The target is the putative HTH-type transcriptional regulator YybR from Actinomycetes.

Target sequence: MADTTAQGLNVKARRYTGPVSEKQAGEQLWDVMLATCPSRSALVTIANKWTVLVVNSLQDGPQRFGDLRGEVGGISAKVLTEQLRALEREGIVARQSYAESPPRVEYELTELGRGLVGPMVSLRTWVEANFADIQQHRQTFDAQD

Starting minibinder sequence: PSEEDLEELRRLLEAYQRMLEMFDEFKANAKGSGLSQDEIEDELAEYKLVIADLKEAIGEVIERIRAQ

Folding the sequences together gives this model.
Amino acid sequence: MADTTAQGLNVKARRYTGPVSEKQAGEQLWDVMLATCPSRSALVTIANKWTVLVVNSLQDGPQRFGDLRGEVGGISAKVLTEQLRALEREGIVARQSYAESPPRVEYELTELGRGLVGPMVSLRTWVEANFADIQQHRQTFDAQD
Amino acid sequence: PSEEDLEELRRLLEAYQRMLEMFDEFKANAKGSGLSQDEIEDELAEYKLVIADLKEAIGEVIERIRAQ
Repeated sequence: MADTTAQGLNVKARRYTGPVSEKQAGEQLWDVMLATCPSRSALVTIANKWTVLVVNSLQDGPQRFGDLRGEVGGISAKVLTEQLRALEREGIVARQSYAESPPRVEYELTELGRGLVGPMVSLRTWVEANFADIQQHRQTFDAQD
Repeated sequence: PSEEDLEELRRLLEAYQRMLEMFDEFKANAKGSGLSQDEIEDELAEYKLVIADLKEAIGEVIERIRAQ
């Protein structure tokens, strides 16, 4: 750490000007790498395994609850409901309820949530493209005992 | 309280009561319905979500009326 008062530019003192959008210029700076930053809880919700699958499923438009559960696969109705509630609380998905016979509930990405499509599709794509290599590494690791 | 708010509350309460009745009927008849277990669970979840949303909407109208 080379913080000096006389000669060197103090790079750490400049961290308060981290990347912000034009809409957020002059607002509070968030840093998920700081344990005390409240933005970390949003990252934890977003980094959930079900979030990747839900965002990938909703990228092409609204889906009814049952169709979303079928596409995600392997998730119970209760768990999907809980995960969608968390994403709704974060403003990432919106729910529309229809008091029909039978009832219908649809989910879609909000404008904020659509910002996650790129990152989440990229994460999925990377995993699918690299899984053969991952399997080879797993086999090597598991063979070492 | 505005006439619009009172009419909205009436409509929401009627929809809420109807949805509760439909939910009870579905629970009573689900096993004989021909639906798979997954389909039953999905429909139960949709009933619960719609009922919860109606309750929330009712509460919001009541608070709006009380604030007048």

All structures and outcomes here are computed predictions, with nothing measured in the lab.

## Round 1: E46R

With E46R, in the binder's second helix, the modelled interaction stays about the same. The glutamate forms a salt bridge with target R64, rests against F65 and V105, and hydrogen-bonds to the V105 backbone. Arginine instead bonds to the target's P103 backbone and lies along P103 and V105, while binder D38 lets go of target R69. The new contacts may offset the losses. The starting design remains the template, the best design so far and the one the next round mutates.

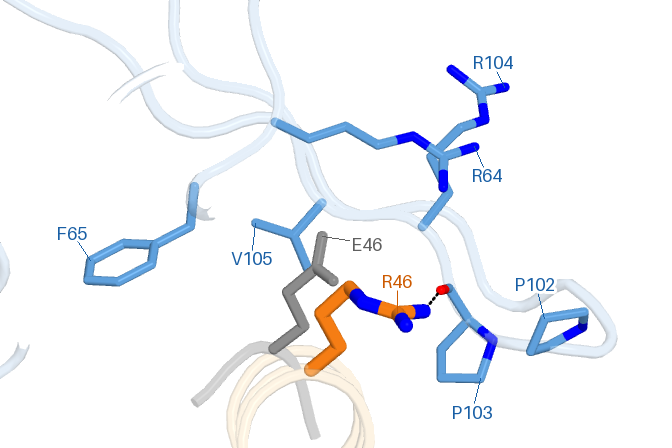
E46R, with the old side chain in gray, the new one in orange, and target residues including R64, F65, P103 and V105 in blue. Here and below, any dashes link polar atoms that lie close in one sampled model; the description keeps to bonds found in a majority of the models.

## Round 2: M19N and Y47I

M19N and Y47I together make the modelled interaction much weaker and are dropped. Binder M19, in the first helix, and Y47, in the second, both lean on P103 in a target loop, and M19 also reaches target A99. The variant cannot be placed reliably, so its contacts are unknown. Loss of hydrophobic cover for the loop is a plausible cause.

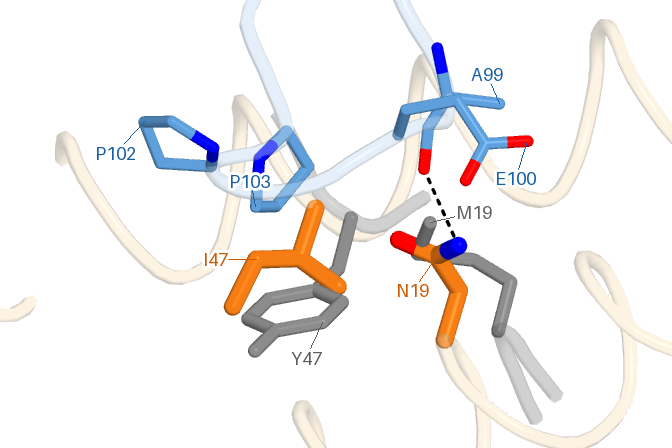
M19N and Y47I beside target A99, E100, P102 and P103.

## Round 3: E41Y and D53W

Pairing E41Y with D53W greatly weakens the predicted interaction. In the template, these second-helix acids each meet an arginine: binder E41 pairs with target R69, and binder D53 pairs with target R95 while hydrogen-bonding to S97. Aromatic side chains cannot replace those salt bridges, which may explain the result, though there is no dependable model of this complex. Neither mutation is kept.

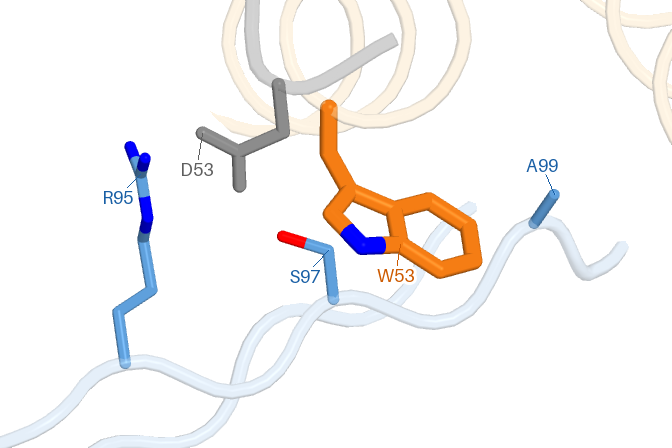
D53W with target R95, S97 and A99.

## Round 4: L49I

L49I makes the modelled interaction much stronger. Leucine at this second-helix position touches target R95 and V105. Isoleucine keeps both and adds F65 and T81, suggesting that branching closer to the backbone fits this largely nonpolar patch better. Binder E41 also gains contact with target A77, including a hydrogen bond to its backbone, while binder D38 and D42 sit less snugly against target R69. This variant becomes the template.

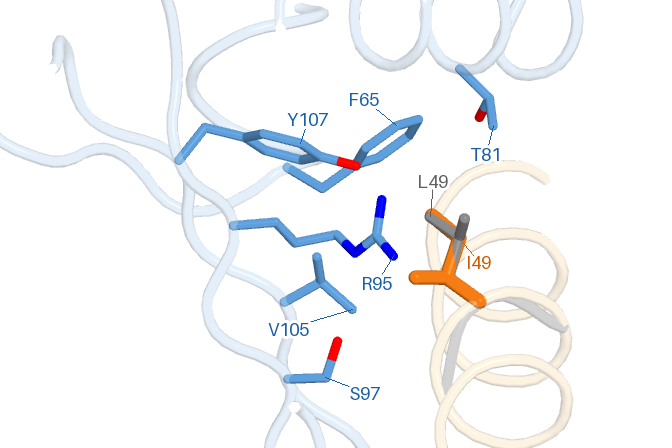
L49I among target F65, T81, R95 and V105, with the old binder superimposed on the new pose.

## Round 5: E46K and A57D

Under E46K and A57D, the predicted interaction weakens sharply, so the template stands. Lysine lies against target F65, P103 and V105 but lacks the glutamate's salt bridge to R64 and its bond to the V105 backbone. Binder E41 also loses target A77, and binder D42 loses target G66. Binder position 57 has no lasting contact in either form, which makes E46K the likelier cause, although the pair does not isolate it.

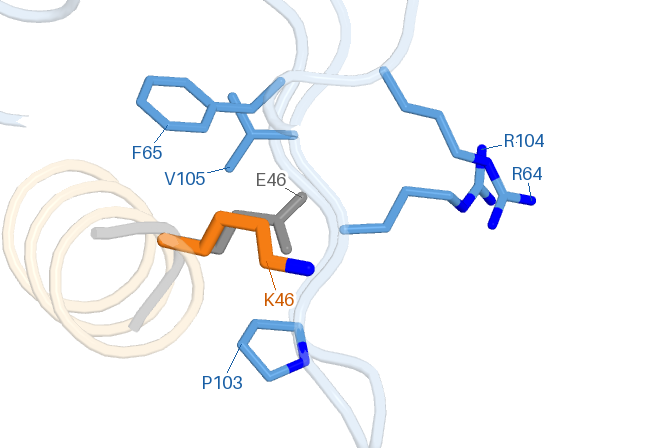
E46K near target R64, F65, P103 and V105.

## Round 6: D42E and L54Q

D42E with L54Q, both in the second helix, gives a much weaker modelled interaction and is set aside. The longer acid keeps the salt bridge to target R69 and the contact with G66, and binder position 54 only grazes target A99 either way. The visible loss is binder E41's hold on target A77. An extra methylene may disturb the acids gathered around R69, but the contacts explain so large a drop only in part.

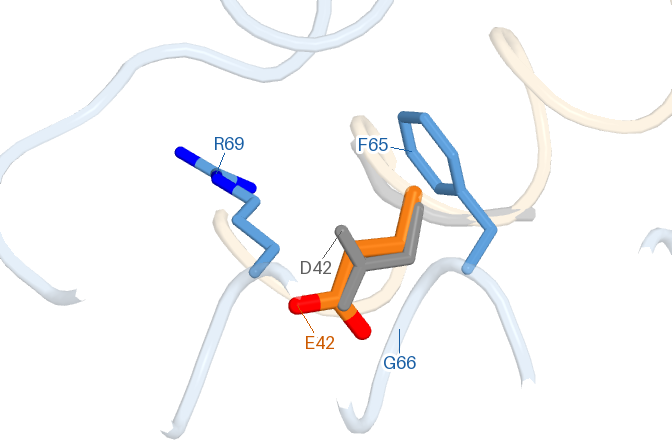
D42E with target F65, G66 and R69.

## Round 7: D42P and A57K

When D42P and A57K are combined, the modelled interaction gets far weaker. Proline touches target R69 but gives up the salt bridge and the contact with G66, and binder I49 slips off target T81. Proline also lacks the backbone NH used in helical hydrogen bonding, so it may distort the second helix. Binder K57 finds no regular partner on the target. The template is unchanged.

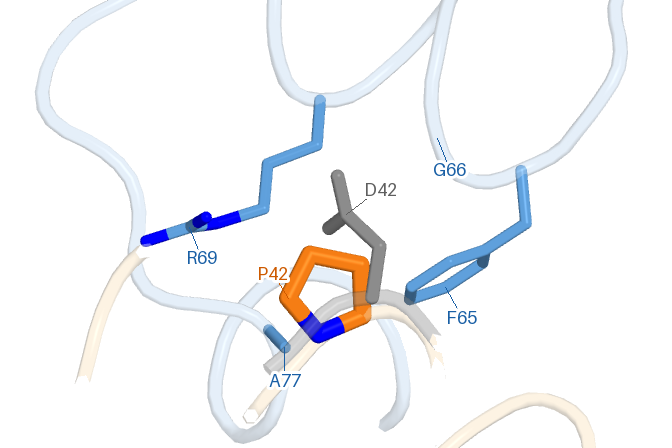
D42P beside target F65, G66, R69 and A77.

## Round 8: E46M and I49V

E46M plus I49V weakens the predicted interaction and is not carried forward. Methionine sits against target F65, P103 and V105 without the glutamate's polar bonds. Valine, one carbon smaller than isoleucine, no longer reaches target F65 or T81. Binder E41 loses target A77 as well, and gains such as binder E43 meeting target P102 apparently do not compensate. Either mutation could be responsible.

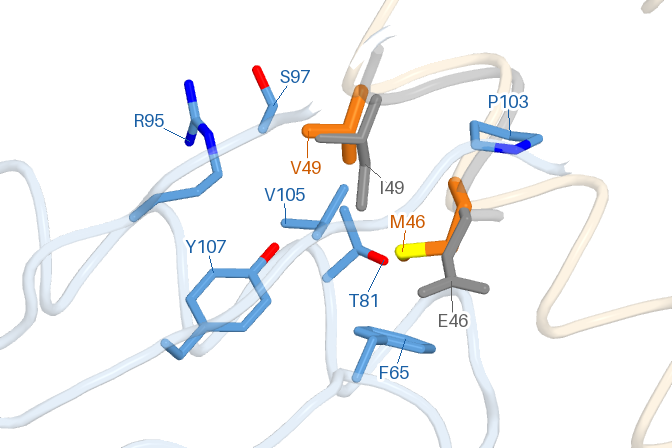
E46M and I49V among target F65, T81, R95, P103 and V105.

## Round 9: L54V and E56L

L54V and E56L leave the modelled interaction essentially unchanged. Late in the second helix, binder position 54 trades a faint touch on target A99 for contact with target V11, while binder position 56 stays off the interface. Both sites appear to tolerate these side chains, and the template stays as it is.

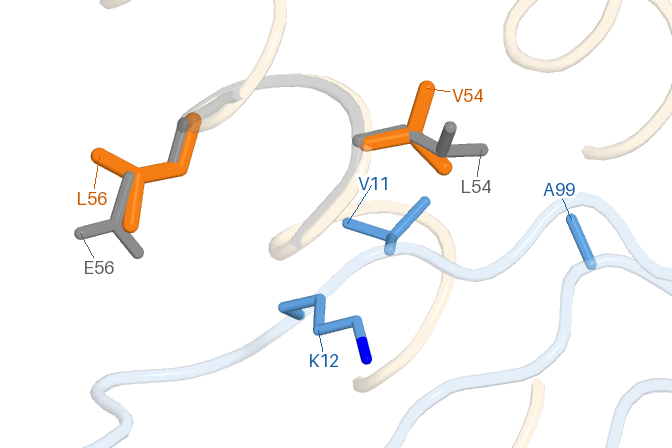
L54V and E56L with target V11, K12 and A99.

## Round 10: E41W and E43Q

With E41W and E43Q, the modelled interaction gets stronger, and both enter the template. The contacts do not explain the gain. Tryptophan only brushes target A77, giving up the glutamate's bond to that backbone and its salt bridge to R69. Binder D38 swaps its polar bonds to target R69 for simple contact, and binder I49 loses target T81. Binder position 43 just skims target P102 before and after.

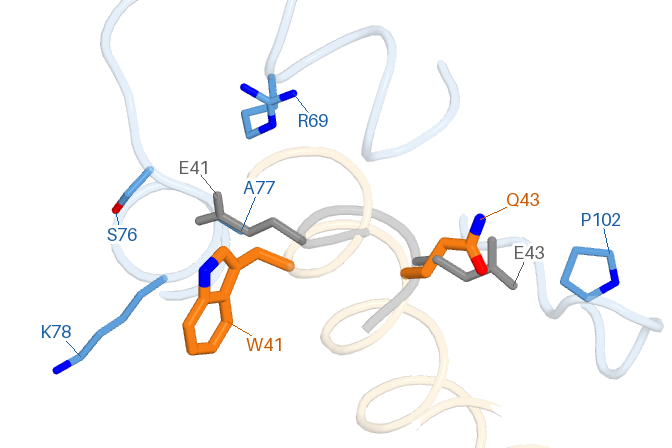
E41W and E43Q near target R69, S76, A77 and P102.

## Round 11: D24E

D24E makes no appreciable difference to the predicted interaction. Neither acid at this first-helix position keeps contact with the target, and the charge is the same. The template retains D24.

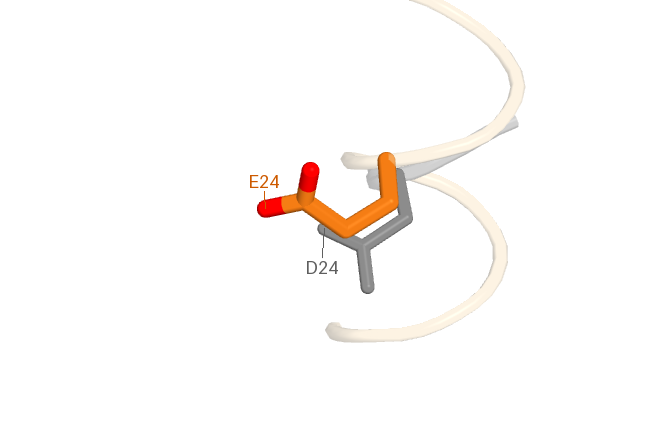
D24E, with no target residue near enough to show.

## Round 12: D42Q and V50M

Introducing D42Q and V50M leaves the modelled interaction far weaker, and both are discarded. In the template, binder D42 forms a salt bridge with target R69 and touches F65 and G66, while binder V50 nestles against target A99 and P103. Glutamine removes the charge, and methionine may be too long to fit beside the loop. Both explanations are tentative because the variant's placement is uncertain.

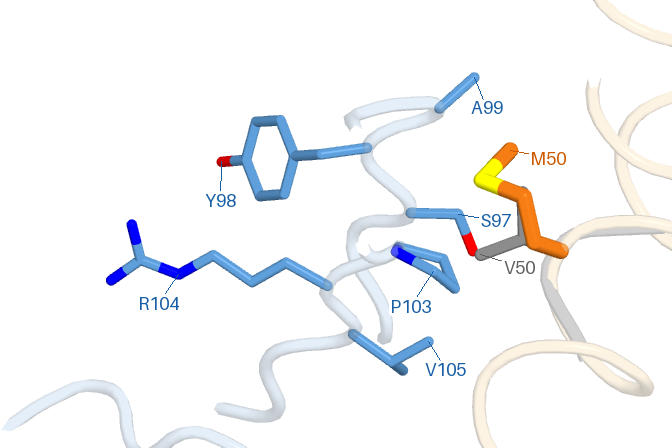
V50M near target Y98, A99 and P103, with the variant overlaid on the earlier design's pose.

## Round 13: D24E and W41E

D24E and W41E strengthen the predicted interaction and give the next template. The restored binder E41 regains its salt bridge to target R69 and its hydrogen bond to the A77 backbone, and binder D38 recovers its polar bonds to R69. Since D24E alone is neutral on the same template, W41E probably supplies the gain. That in turn suggests that E43Q is the helpful mutation in round 10, though it is not tested alone.

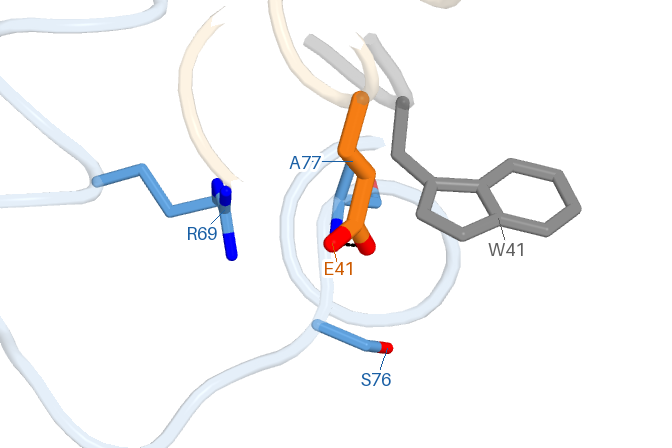
W41E with target R69, S76 and A77.

## Round 14: M19I and E46W

After M19I and E46W, the modelled interaction is much weaker, and the template is retained. No trustworthy arrangement of the complex emerges. Tryptophan cannot reproduce binder E46's salt bridge to target R64 and may crowd the space by F65 and V105. Isoleucine may fall short of target A99 and P103, which the longer methionine reaches.

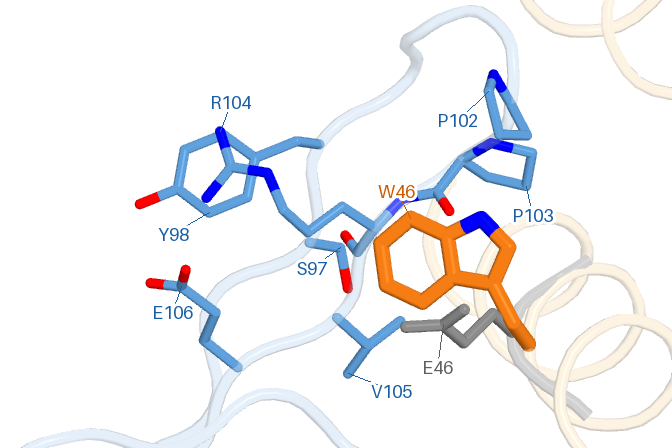
E46W near target Y98, P103 and V105, with the variant overlaid on the earlier design's pose.

## Round 15: R18Y and E41Q

R18Y together with E41Q yields a weaker modelled interaction, so neither is adopted. In the first helix, the arginine hardly reaches target A99, whereas tyrosine contacts target Q7 and S101, and neighbouring binder M19 shifts from target P103 to E100. Glutamine loses the salt bridge to target R69 and the bond to the A77 backbone. That loss fits the preference for glutamate suggested by round 13, but the shift along the loop could also contribute.

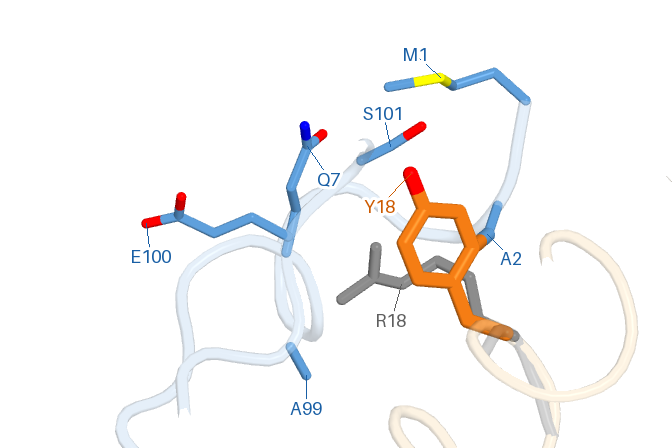
R18Y with target Q7, A99, E100 and S101, the old binder superimposed on the new pose.

## Round 16: K48M

With K48M, the predicted interaction holds roughly level. Although it is next to I49 in the binder's second helix, neither side chain engages the target consistently. The template keeps its lysine.

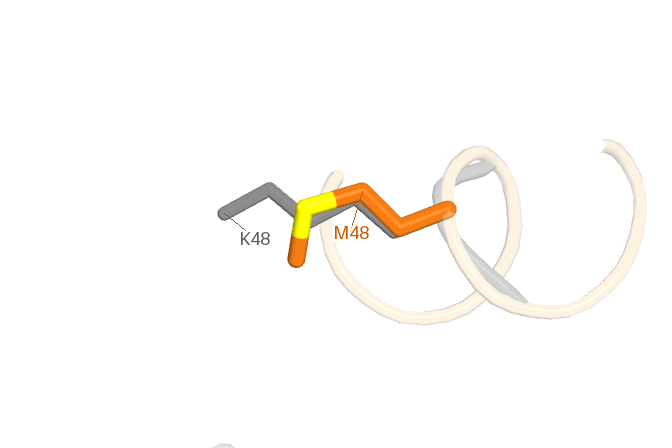
K48M, with no target residue within drawing range.

## Round 17: E46M and Y47L

E46M and Y47L make the modelled interaction weaker and are not kept. Methionine again preserves nonpolar contact but loses the bonds to target R64 and the V105 backbone. Leucine still touches target P103, yet binder M19 and V50 both come away from that proline. New contacts from binder D53 and L54 to target V11 seem insufficient to cover the losses, which cannot be assigned to one mutation.

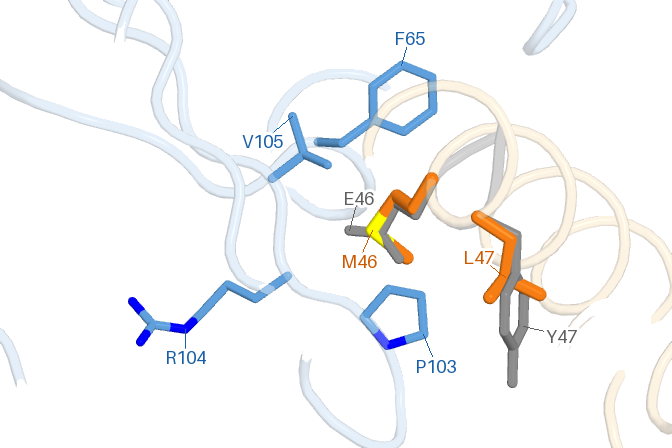
E46M and Y47L beside target F65, P103 and V105, with the old binder superimposed on the new pose.

## What the predictions favor

The best design overall is the round 13 template. It differs from the start by D24E, E43Q and L49I, and its modelled interaction is much stronger, with a confidently predicted interface.

Final sequence: PSEEDLEELRRLLEAYQRMLEMFEEFKANAKGSGLSQDEIEDQLAEYKIVIADLKEAIGEVIERIRAQ

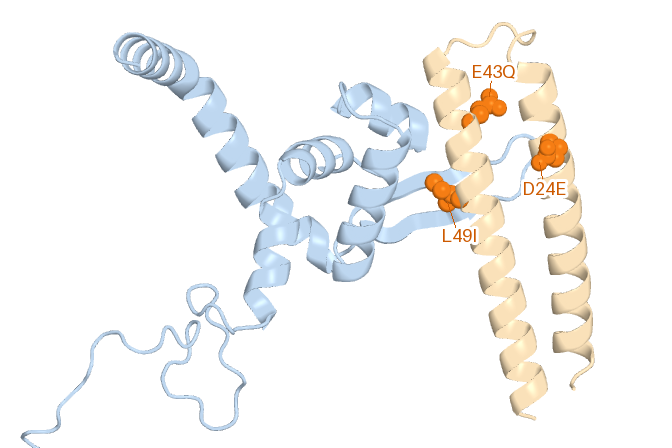
The final complex, with the target in pale blue, the binder in pale orange, and the side chains changed by D24E, E43Q and L49I as orange spheres.

The predictions favor a second helix that presents acids to the target's arginines. Binder D38, E41 and D42 surround target R69, binder E46 pairs with target R64, and binder D53 pairs with target R95. Hydrogen bonds reinforce these pairs, from binder E41 and E46 to the backbones of target A77 and V105 respectively, and from binder D53 to target S97.

Between the acids, the models favor compact nonpolar side chains. Isoleucine at binder position 49, against target F65, T81, R95 and V105, is the clearest single gain, and binder A45 also meets F65. Binder M19, M22, Y47 and V50 cover the target loop from A99 to P103. Glutamine at binder position 43 appears helpful on indirect evidence, while positions 24, 48, 54 and 56 tolerate at least some change.

The predictions argue against replacing the interface acids, even with the similar glutamate at binder position 42, and against shrinking I49 or reshaping M19, Y47 and V50. These cautions come mostly from paired mutations. Arginine at binder position 46 is a tolerated exception, perhaps because it still hydrogen-bonds to the target backbone, which lysine and methionine do not.